Q: The target is a DUF3455 domain-containing protein from Methylococcaceae, possibly a single domain of it.

Target sequence: MLRMLLLGTLLLAGTAFAECQGPAAIKPPVGHEAFGAAHAQGEQIYQCTFSQGQYAWQYLAPEAVLRNNQGQVIGKHFAGPTWEAADGSKVTGKVLEKLDVSPDTSVPWLLLEAVGHEGKGLLAQTRFITRIKTVGGLPPVSGCNSNHLGSEKRVAYTADYVFFKAR

Starting minibinder: EVADLFYDYALKKAPGQAMYKRDGDYLYVVFTFPKDPSKMKSKYAYQLVVFKNGEVVSSEPISKEEYKRYLGENFEYVPQ

Folding the sequences together gives this model.
């Protein structure tokens, strides 16, 4: 009676309550581990487009410098989306999951899957990437109309990127 | 479908956007990418790629002026 009730009670109360809530939605699959991280500082680039009868700022690409905790440049981030390390190795990602942590102020946190690699350096082992701790980067709220088709707007953002490999 | 074609193409380039329009058996994709993806502030290039039944039947560069004309048409955008 005793051991079964205690096990049942433990299963009931604590573990089911909060599991799907915070950053857990942005974790890579089990069997992966972090091997690198970078602080990104730069811009999200939007272009004024016309689609389905509406003018909108459409996301074009990022452009950011990647820094370590000491503030030293260790890479760059650009269209693809692509990350490039100082050794010239590159990884291209594809978004799998988004989490709107602060949707009124900041771009979502992301889980990305690596879908392309270039070079044999550090990033060649990348299987997943997370974007977390995002600040800014949201599209402009106005200024895209028929007089502005094809114009670009650059919006400042920062974020942390974490790179994961198979364990 | 169109997203898959975008990502297949992206492995050869570092694309920023793709927009597309279907016409019968043909899929017209205007592909936007940096000329030098390694450089910050790289100028963009534009490619018109035509697919039929999932295969490329035409691929040619287009000017920024041609691209701007396509922006004014009712194209759809590949989600990123």
């Amino acid at each position: 009676m005793l051991r079964m009730l205690l096990l049942g009670t433990l299963l009931l109360a604590g573990t089911a309550f909060a599991e799907c809530q915070g950053p857990a939605a942005i974790k890579p699959p089990v069997g992966h581990e972090a091997f690198g991280a970078a602080h990104a500082q730069g811009e999200q680039i939007y272009q004024c487009t016309f689609s389905q009868g509406q003018y909108a700022w459409q996301y074009l690409a990022p452009e950011a410098v990647l820094r370590n905790n000491q503030g030293q440049v260790i890479g760059k981030h650009f269209a693809g989306p692509t990350w490039e390390a100082a050794d010239g190795s590159k990884v291209t990602g594809k978004v799998l999951e988004k989490l709107d942590v602060s949707p009124d102020t900041s771009v979502p946190w992301l889980l990305l899957e690596a879908v392309g690699h270039e070079g044999k350096g550090l990033l060649a082992q990348t299987r997943f990437i997370t974007r977390i701790k995002t600040v800014g980067g949201l599209p402009p709220v106005s200024g895209c109309n028929s007089n502005h088709l094809g114009s670009e707007k650059r919006v400042a953002y920062t974020a942390d990127y974490v790179f994961f490999k198979a364990r | 479908e169109v997203a898959d074609l975008f990502y297949d193409y992206a492995l050869k380039k570092a694309p920023g956007q793709a927009m597309y329009k279907r016409d019968g058996d043909y899929l017209y994709v205007v592909f936007t990418f940096p000329k030098d993806p390694s450089k910050m502030k790289s100028k963009y290039a534009y490619q018109l790629v035509v697919f039929k039944n999932g295969e490329v039947v035409s691929s040619e560069p287009i000017s920024k002026e041609e691209y701007k004309r396509y922006l004014g048409e009712n194209f759809e955008y590949v989600p990123q």

A: No binder here has been made or tested, and structures and outcomes alike are computed predictions.

Q: The first step is Y77L. The binder's loop residue Y77 rests against target T49, S51 and Q58. With leucine, would the binder hold on more firmly?

A: No, less firmly, by the prediction, and no reliable pose emerges. In this design, leucine may fail to replace the ring's contact with those polar strand residues. The starting design remains the parent, the best so far.

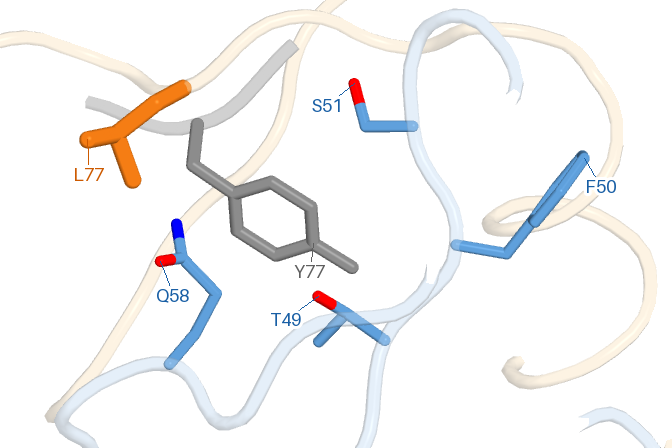
Y77L beside target T49, F50, S51 and Q58, with the old side chain gray, the new one orange and target residues blue. Throughout, dashed lines are the polar contacts of just the one model drawn; the discussion ignores those that don't recur across predictions.

Q: L71, in the binder's second helix, lies against target T49. How would binding shift with L71Y?

A: It would likely weaken, so leucine stays. The binder's placement becomes uncertain, perhaps because a rigid ring is too bulky for this spot.

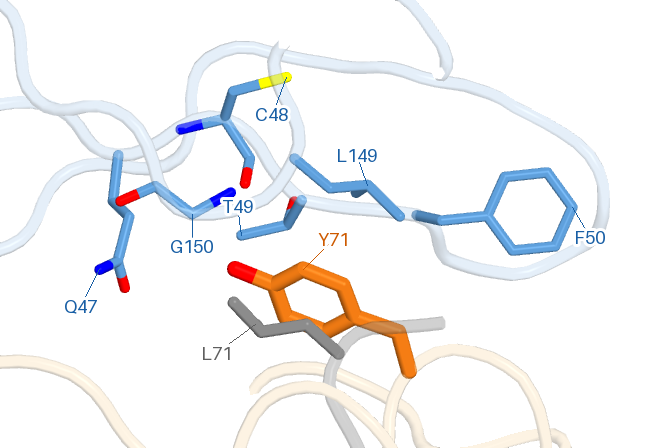
L71Y laid onto the parent's pose, near target Q47, C48, T49, F50, L149 and G150.

Q: The binder's loop residue E73 only grazes target F50. With E73I, does the binder fare better or worse than the parent?

A: Worse, in the prediction, with no dependable pose. So faint a contact doesn't explain the loss, though a branched hydrophobic residue may suit an exposed loop poorly. E73 stays.

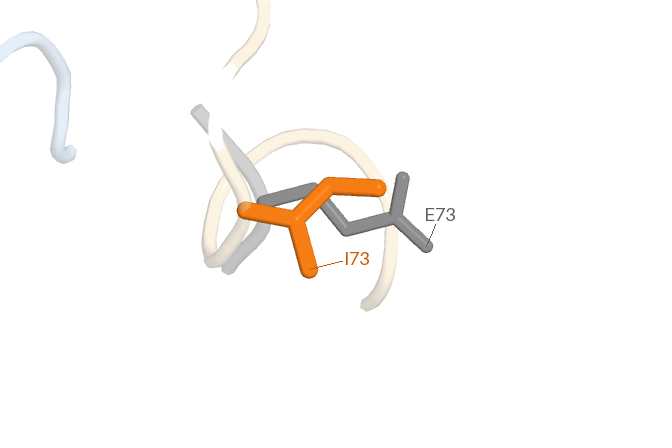
E73I, with no target residue close enough to be drawn.

Q: T32, on the binder's second strand, just brushes target L60. Does T32F damage the interface?

A: Yes, binding likely suffers, and the mutation is dropped. The model cannot place this variant with confidence. A ring might crowd the interface or the binder's own fold.

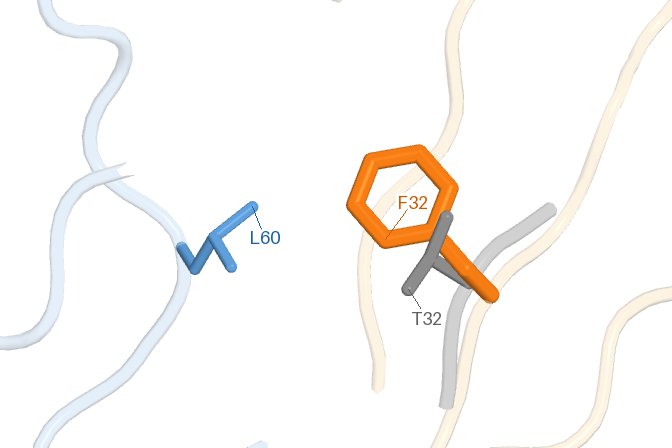
T32F near target L60.

Q: Back to the binder's Y77, lying on target T49, S51 and Q58. Would Y77N give a firmer hold?

A: No, the predicted hold is weaker, again without a trustworthy pose. Neither a smaller polar residue nor a smaller hydrophobic one replaces tyrosine in this parent, suggesting that it relies on the ring's breadth here. Y77 stays.

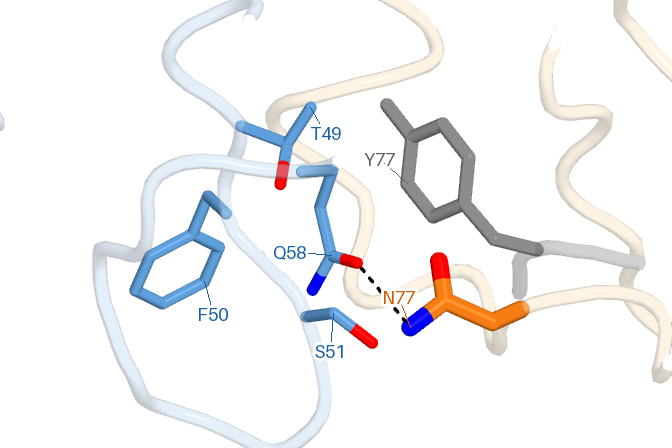
Y77N beside target T49, F50, S51 and Q58.

Q: M40, in a binder loop, sits against target E63 and A64. What happens to binding with M40F?

A: It would probably strengthen. F40 keeps those contacts and extends to target V65 and K76. A broad ring plausibly covers the small hydrophobic residues and the lysine's carbon chain better than methionine does. Elsewhere, binder D4 gains a salt bridge with target K94, and binder Q80 a hydrogen bond to the backbone of target L60. This becomes the parent.

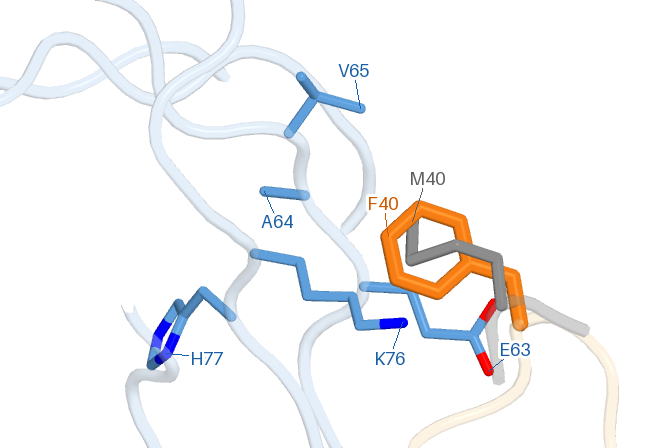
M40F among target E63, A64, V65, K76 and H77.

Q: The binder's L71 now touches target T49 and L149. Is L71F better or worse than the parent?

A: Far worse in the prediction, with no convincing pose. Both aromatic replacements lose, so the trouble is probably the ring's size or shape rather than tyrosine's hydroxyl. L71 stays.

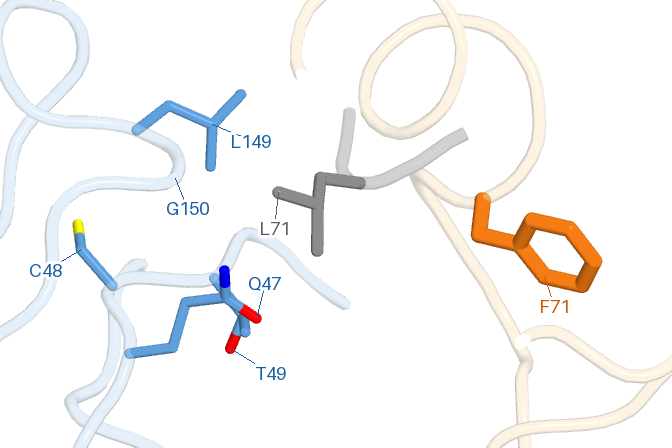
L71F near target Q47, C48, T49, L149 and G150.

Q: Next is A14S/K68F. The binder's loop residue A14 has no lasting target contact, and K68, in its second helix, skims target L149. Does the pair harm the interface?

A: No, it likely benefits binding. S14 touches target A79 and hydrogen-bonds to its backbone, while F68 lies across target Q47, T49, L149 and G150. The pose shifts: binder S38 meets target F78, binder Y46 hydrogen-bonds to target Q47, and binder K64 to the backbone of target G150. Binder Y7 leaves target K94, and binder Q17 leaves target Y59 and L60.

Serine can satisfy an exposed backbone group, and a ring can lie close against glycine, so either mutation could be helping. Both pass into the new parent.

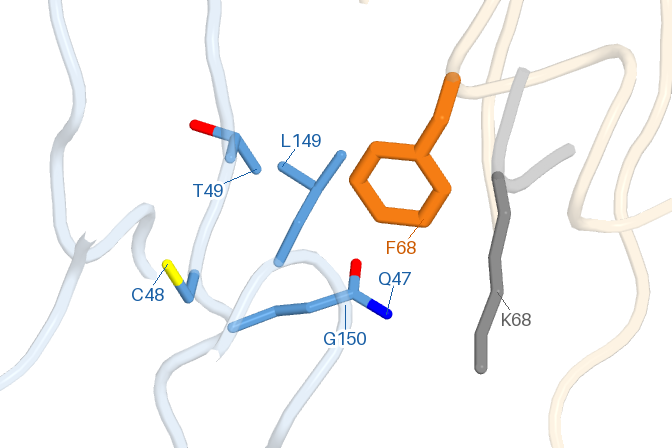
K68F beside target Q47, C48, T49, L149 and G150.

Q: The binder's loop residue S38 touches target F78 and hydrogen-bonds through its backbone to target K76. Would S38D tighten the hold?

A: No, it is expected to loosen it. D38 keeps the backbone bond and forms a salt bridge with target K90, but loses F78 and sits near the like charge of target E84. Repulsion and lost packing probably outweigh the new bridge. S38 stays.

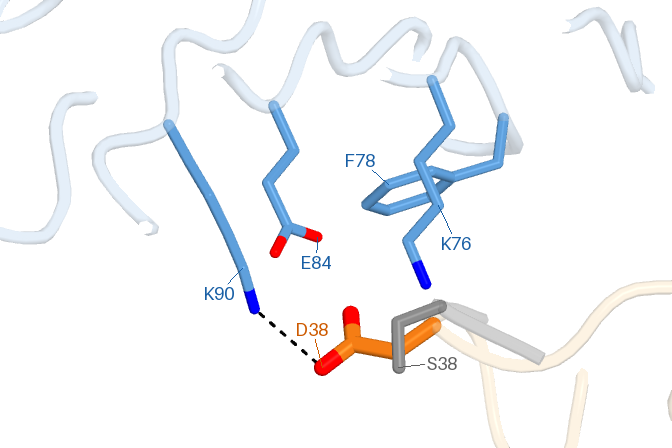
S38D among target K76, F78, E84 and K90.

Q: On the binder's first strand, A18 hardly reaches target Q58. K64, in its second helix, rests on target G150 and hydrogen-bonds to its backbone. How would A18L/K64D shift binding?

A: It would likely weaken greatly. Neither new residue keeps a steady target contact, and the pose moves. Binder S14 loses target A79 and binder S38 loses target F78, although binder Y7, P15 and Q17 gain contacts with target K94, G80 and L60, respectively. Aspartate lacks lysine's reach and cannot donate its hydrogen bond, but the leucine may be at fault too. Neither is kept.

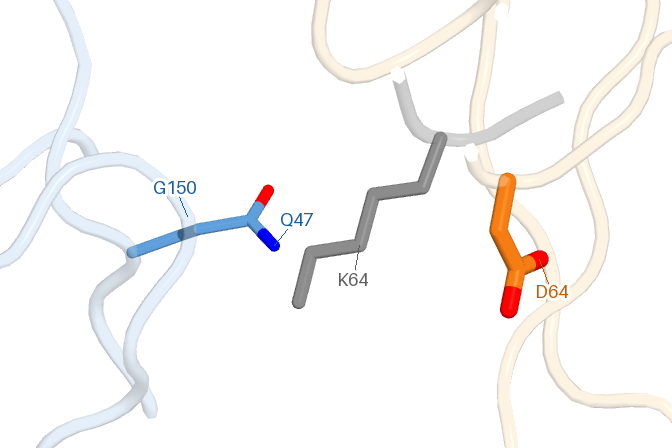
K64D near target Q47 and G150.

Q: Y7, in the binder's first helix, has no steady target contact in this parent. Tell me whether Y7L leaves the binder holding the target better or worse than the parent does.

A: Worse, according to the model. L7 merely grazes target K94, and the contacts don't account for the decline. Y7 stays.

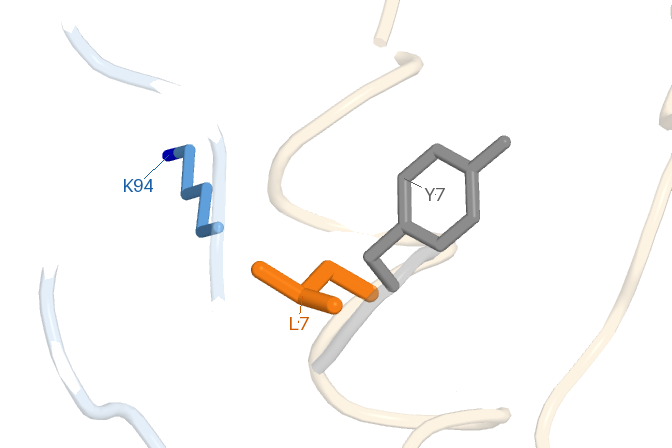
Y7L near target K94.

Q: The binder's loop residue E76 lightly brushes target Q52. Is E76R damaging?

A: No, binding likely holds about level. Arginine brushes Q52 just as lightly, so charge seems to matter little beside this neutral residue. With no clear gain, the parent is unchanged.

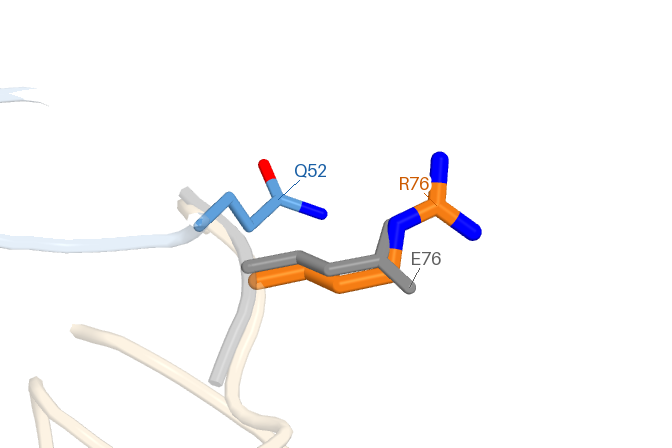
E76R near target Q52.

Q: The binder's F40 currently covers target E63, A64 and K76. Would F40V grip more firmly?

A: No, the predicted grip is far weaker, and no reliable pose remains. Valine is hydrophobic but short. With phenylalanine ahead of methionine and valine well behind phenylalanine, this patch seems to reward reach and surface area. F40 stays.

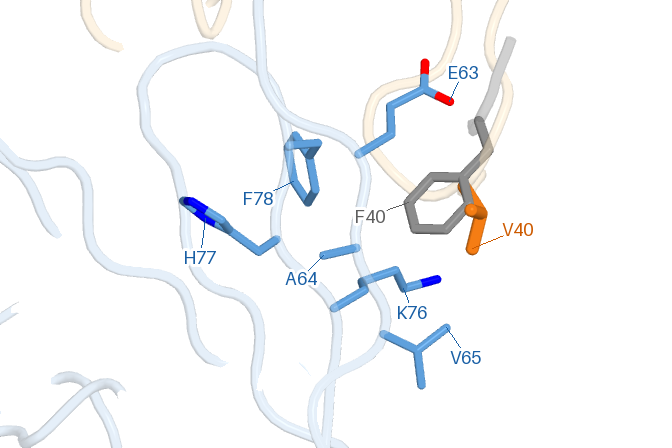
F40V among target E63, A64, V65, K76, H77 and F78.

Q: The binder's F68 lies across target Q47, T49, L149 and G150. How would binding respond to F68Y?

A: It would likely weaken sharply. Y68 hydrogen-bonds to Q47 and still touches G150, but gives up T49 and L149. Binder Y46 loses its own bond to Q47, and binder K64 no longer rests on G150. Accommodating the hydroxyl may pull the ring out of its seat, trading packing for a bond that only replaces another. F68 stays.

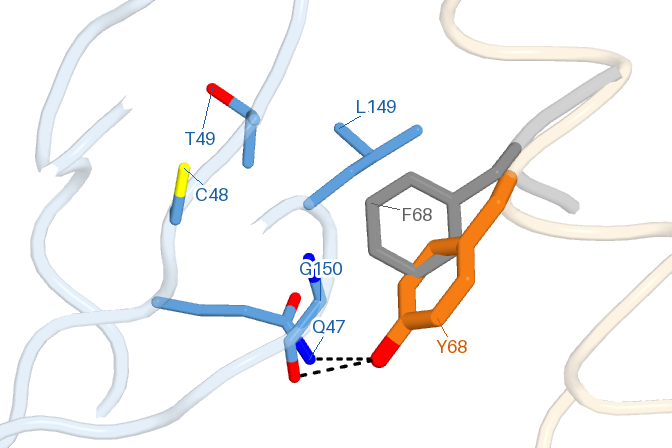
F68Y beside target Q47, C48, T49, L149 and G150.

Q: In this parent, the binder's Y77 hydrogen-bonds to target T49 and leans on target Q58. Is Y77V better or worse?

A: Neither; predicted binding looks about equal, though V77 scarcely reaches Q58. So despite the losses with leucine and asparagine, the ring does not seem to be a universal requirement. The contacts added since then may make it dispensable, or valine may suit the loop better. The parent keeps Y77.

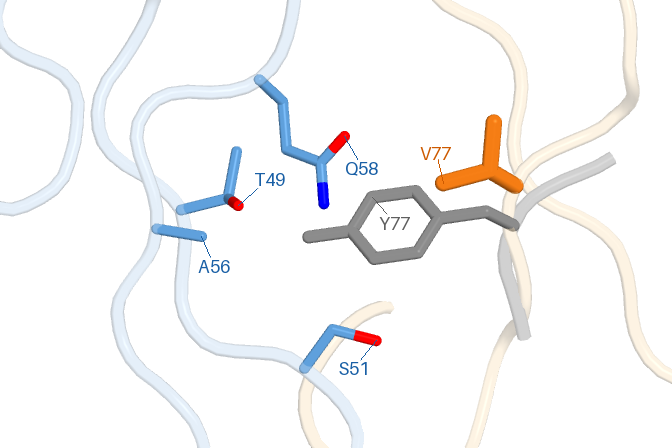
Y77V near target T49, S51, A56 and Q58.

Q: M19, on the binder's first strand, makes only glancing contact with target S51 and Q58. Does M19F hurt the interface?

A: No, it likely benefits binding greatly. F19 settles onto target T49 and S51. Nearby, binder Q17 hydrogen-bonds to the backbone of target Q58 and Y59 and rests on target L60. The bonds from binder S14 to target A79 and binder Y46 to target Q47 disappear. The ring probably fills space above the short target side chains and steadies the binder's strand. This becomes the parent.

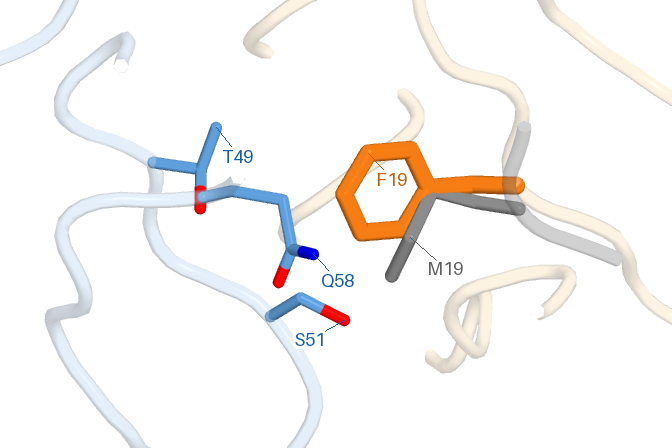
M19F beside target T49, S51 and Q58.

Q: L11, in the binder's first helix, nestles against target T92 and V115. Would L11P make the hold firmer?

A: No, less firm, by the prediction. P11 has no steady target contact, although binder P15 gains a backbone hydrogen bond with target G80. Proline probably costs both the hydrophobic packing and some regularity in the helix. L11 stays.

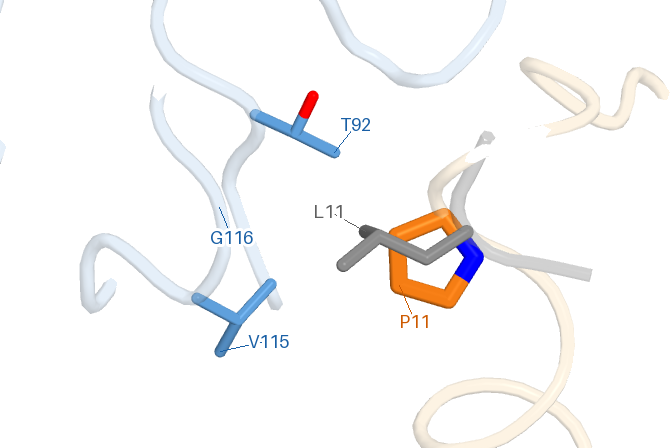
L11P near target T92, V115 and G116.

Q: Which design comes out best overall?

A: The one carrying A14S/M19F/M40F/K68F. It is predicted to bind far better than the starting design, with a confidently modelled interface.

Final sequence: EVADLFYDYALKKSPGQAFYKRDGDYLYVVFTFPKDPSKFKSKYAYQLVVFKNGEVVSSEPISKEEYFRYLGENFEYVPQ

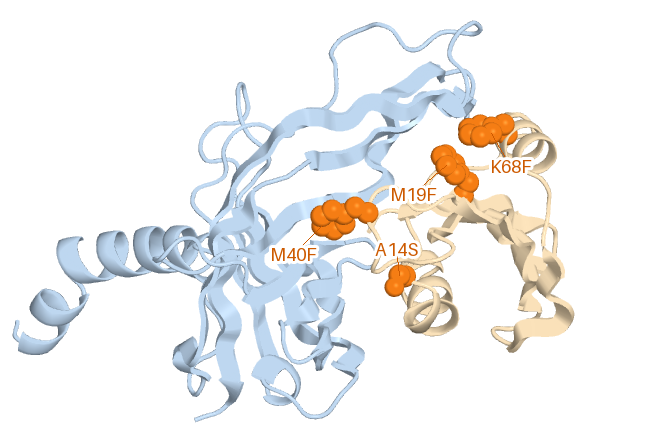
The final complex, with the target pale blue, the binder pale orange and side chains that differ from the start shown as orange spheres.

Q: What does this target want from a binder?

A: The predictions favor phenylalanine at three binder positions: F19 over target T49 and S51, F40 over target E63, A64, V65 and K76, and F68 over target Q47, T49, L149 and G150. F68 arrived together with S14, so its share of that gain is unknown, but even an added hydroxyl there is costly.

Around these rings, they favor binder leucines at 71, against target T49, and at 11, against target T92 and V115, with a small neutral residue at 38 beside target F78. The modelled polar anchors include binder D4 pairing with target K94, and binder Q17 bonding to the backbone of target Q58 and Y59. Binder position 76 tolerates either charge, while tolerance at 77 varies with the replacement or the parent.

In the binder, the predictions argue against rings at 32 and 71, a short side chain at 40, a negative charge at 38 near target E84, proline at 11, leucine at 7, isoleucine at 73 and the A18L/K64D pair. They do not favor a new hydrogen bond or salt bridge that comes at the price of existing packing.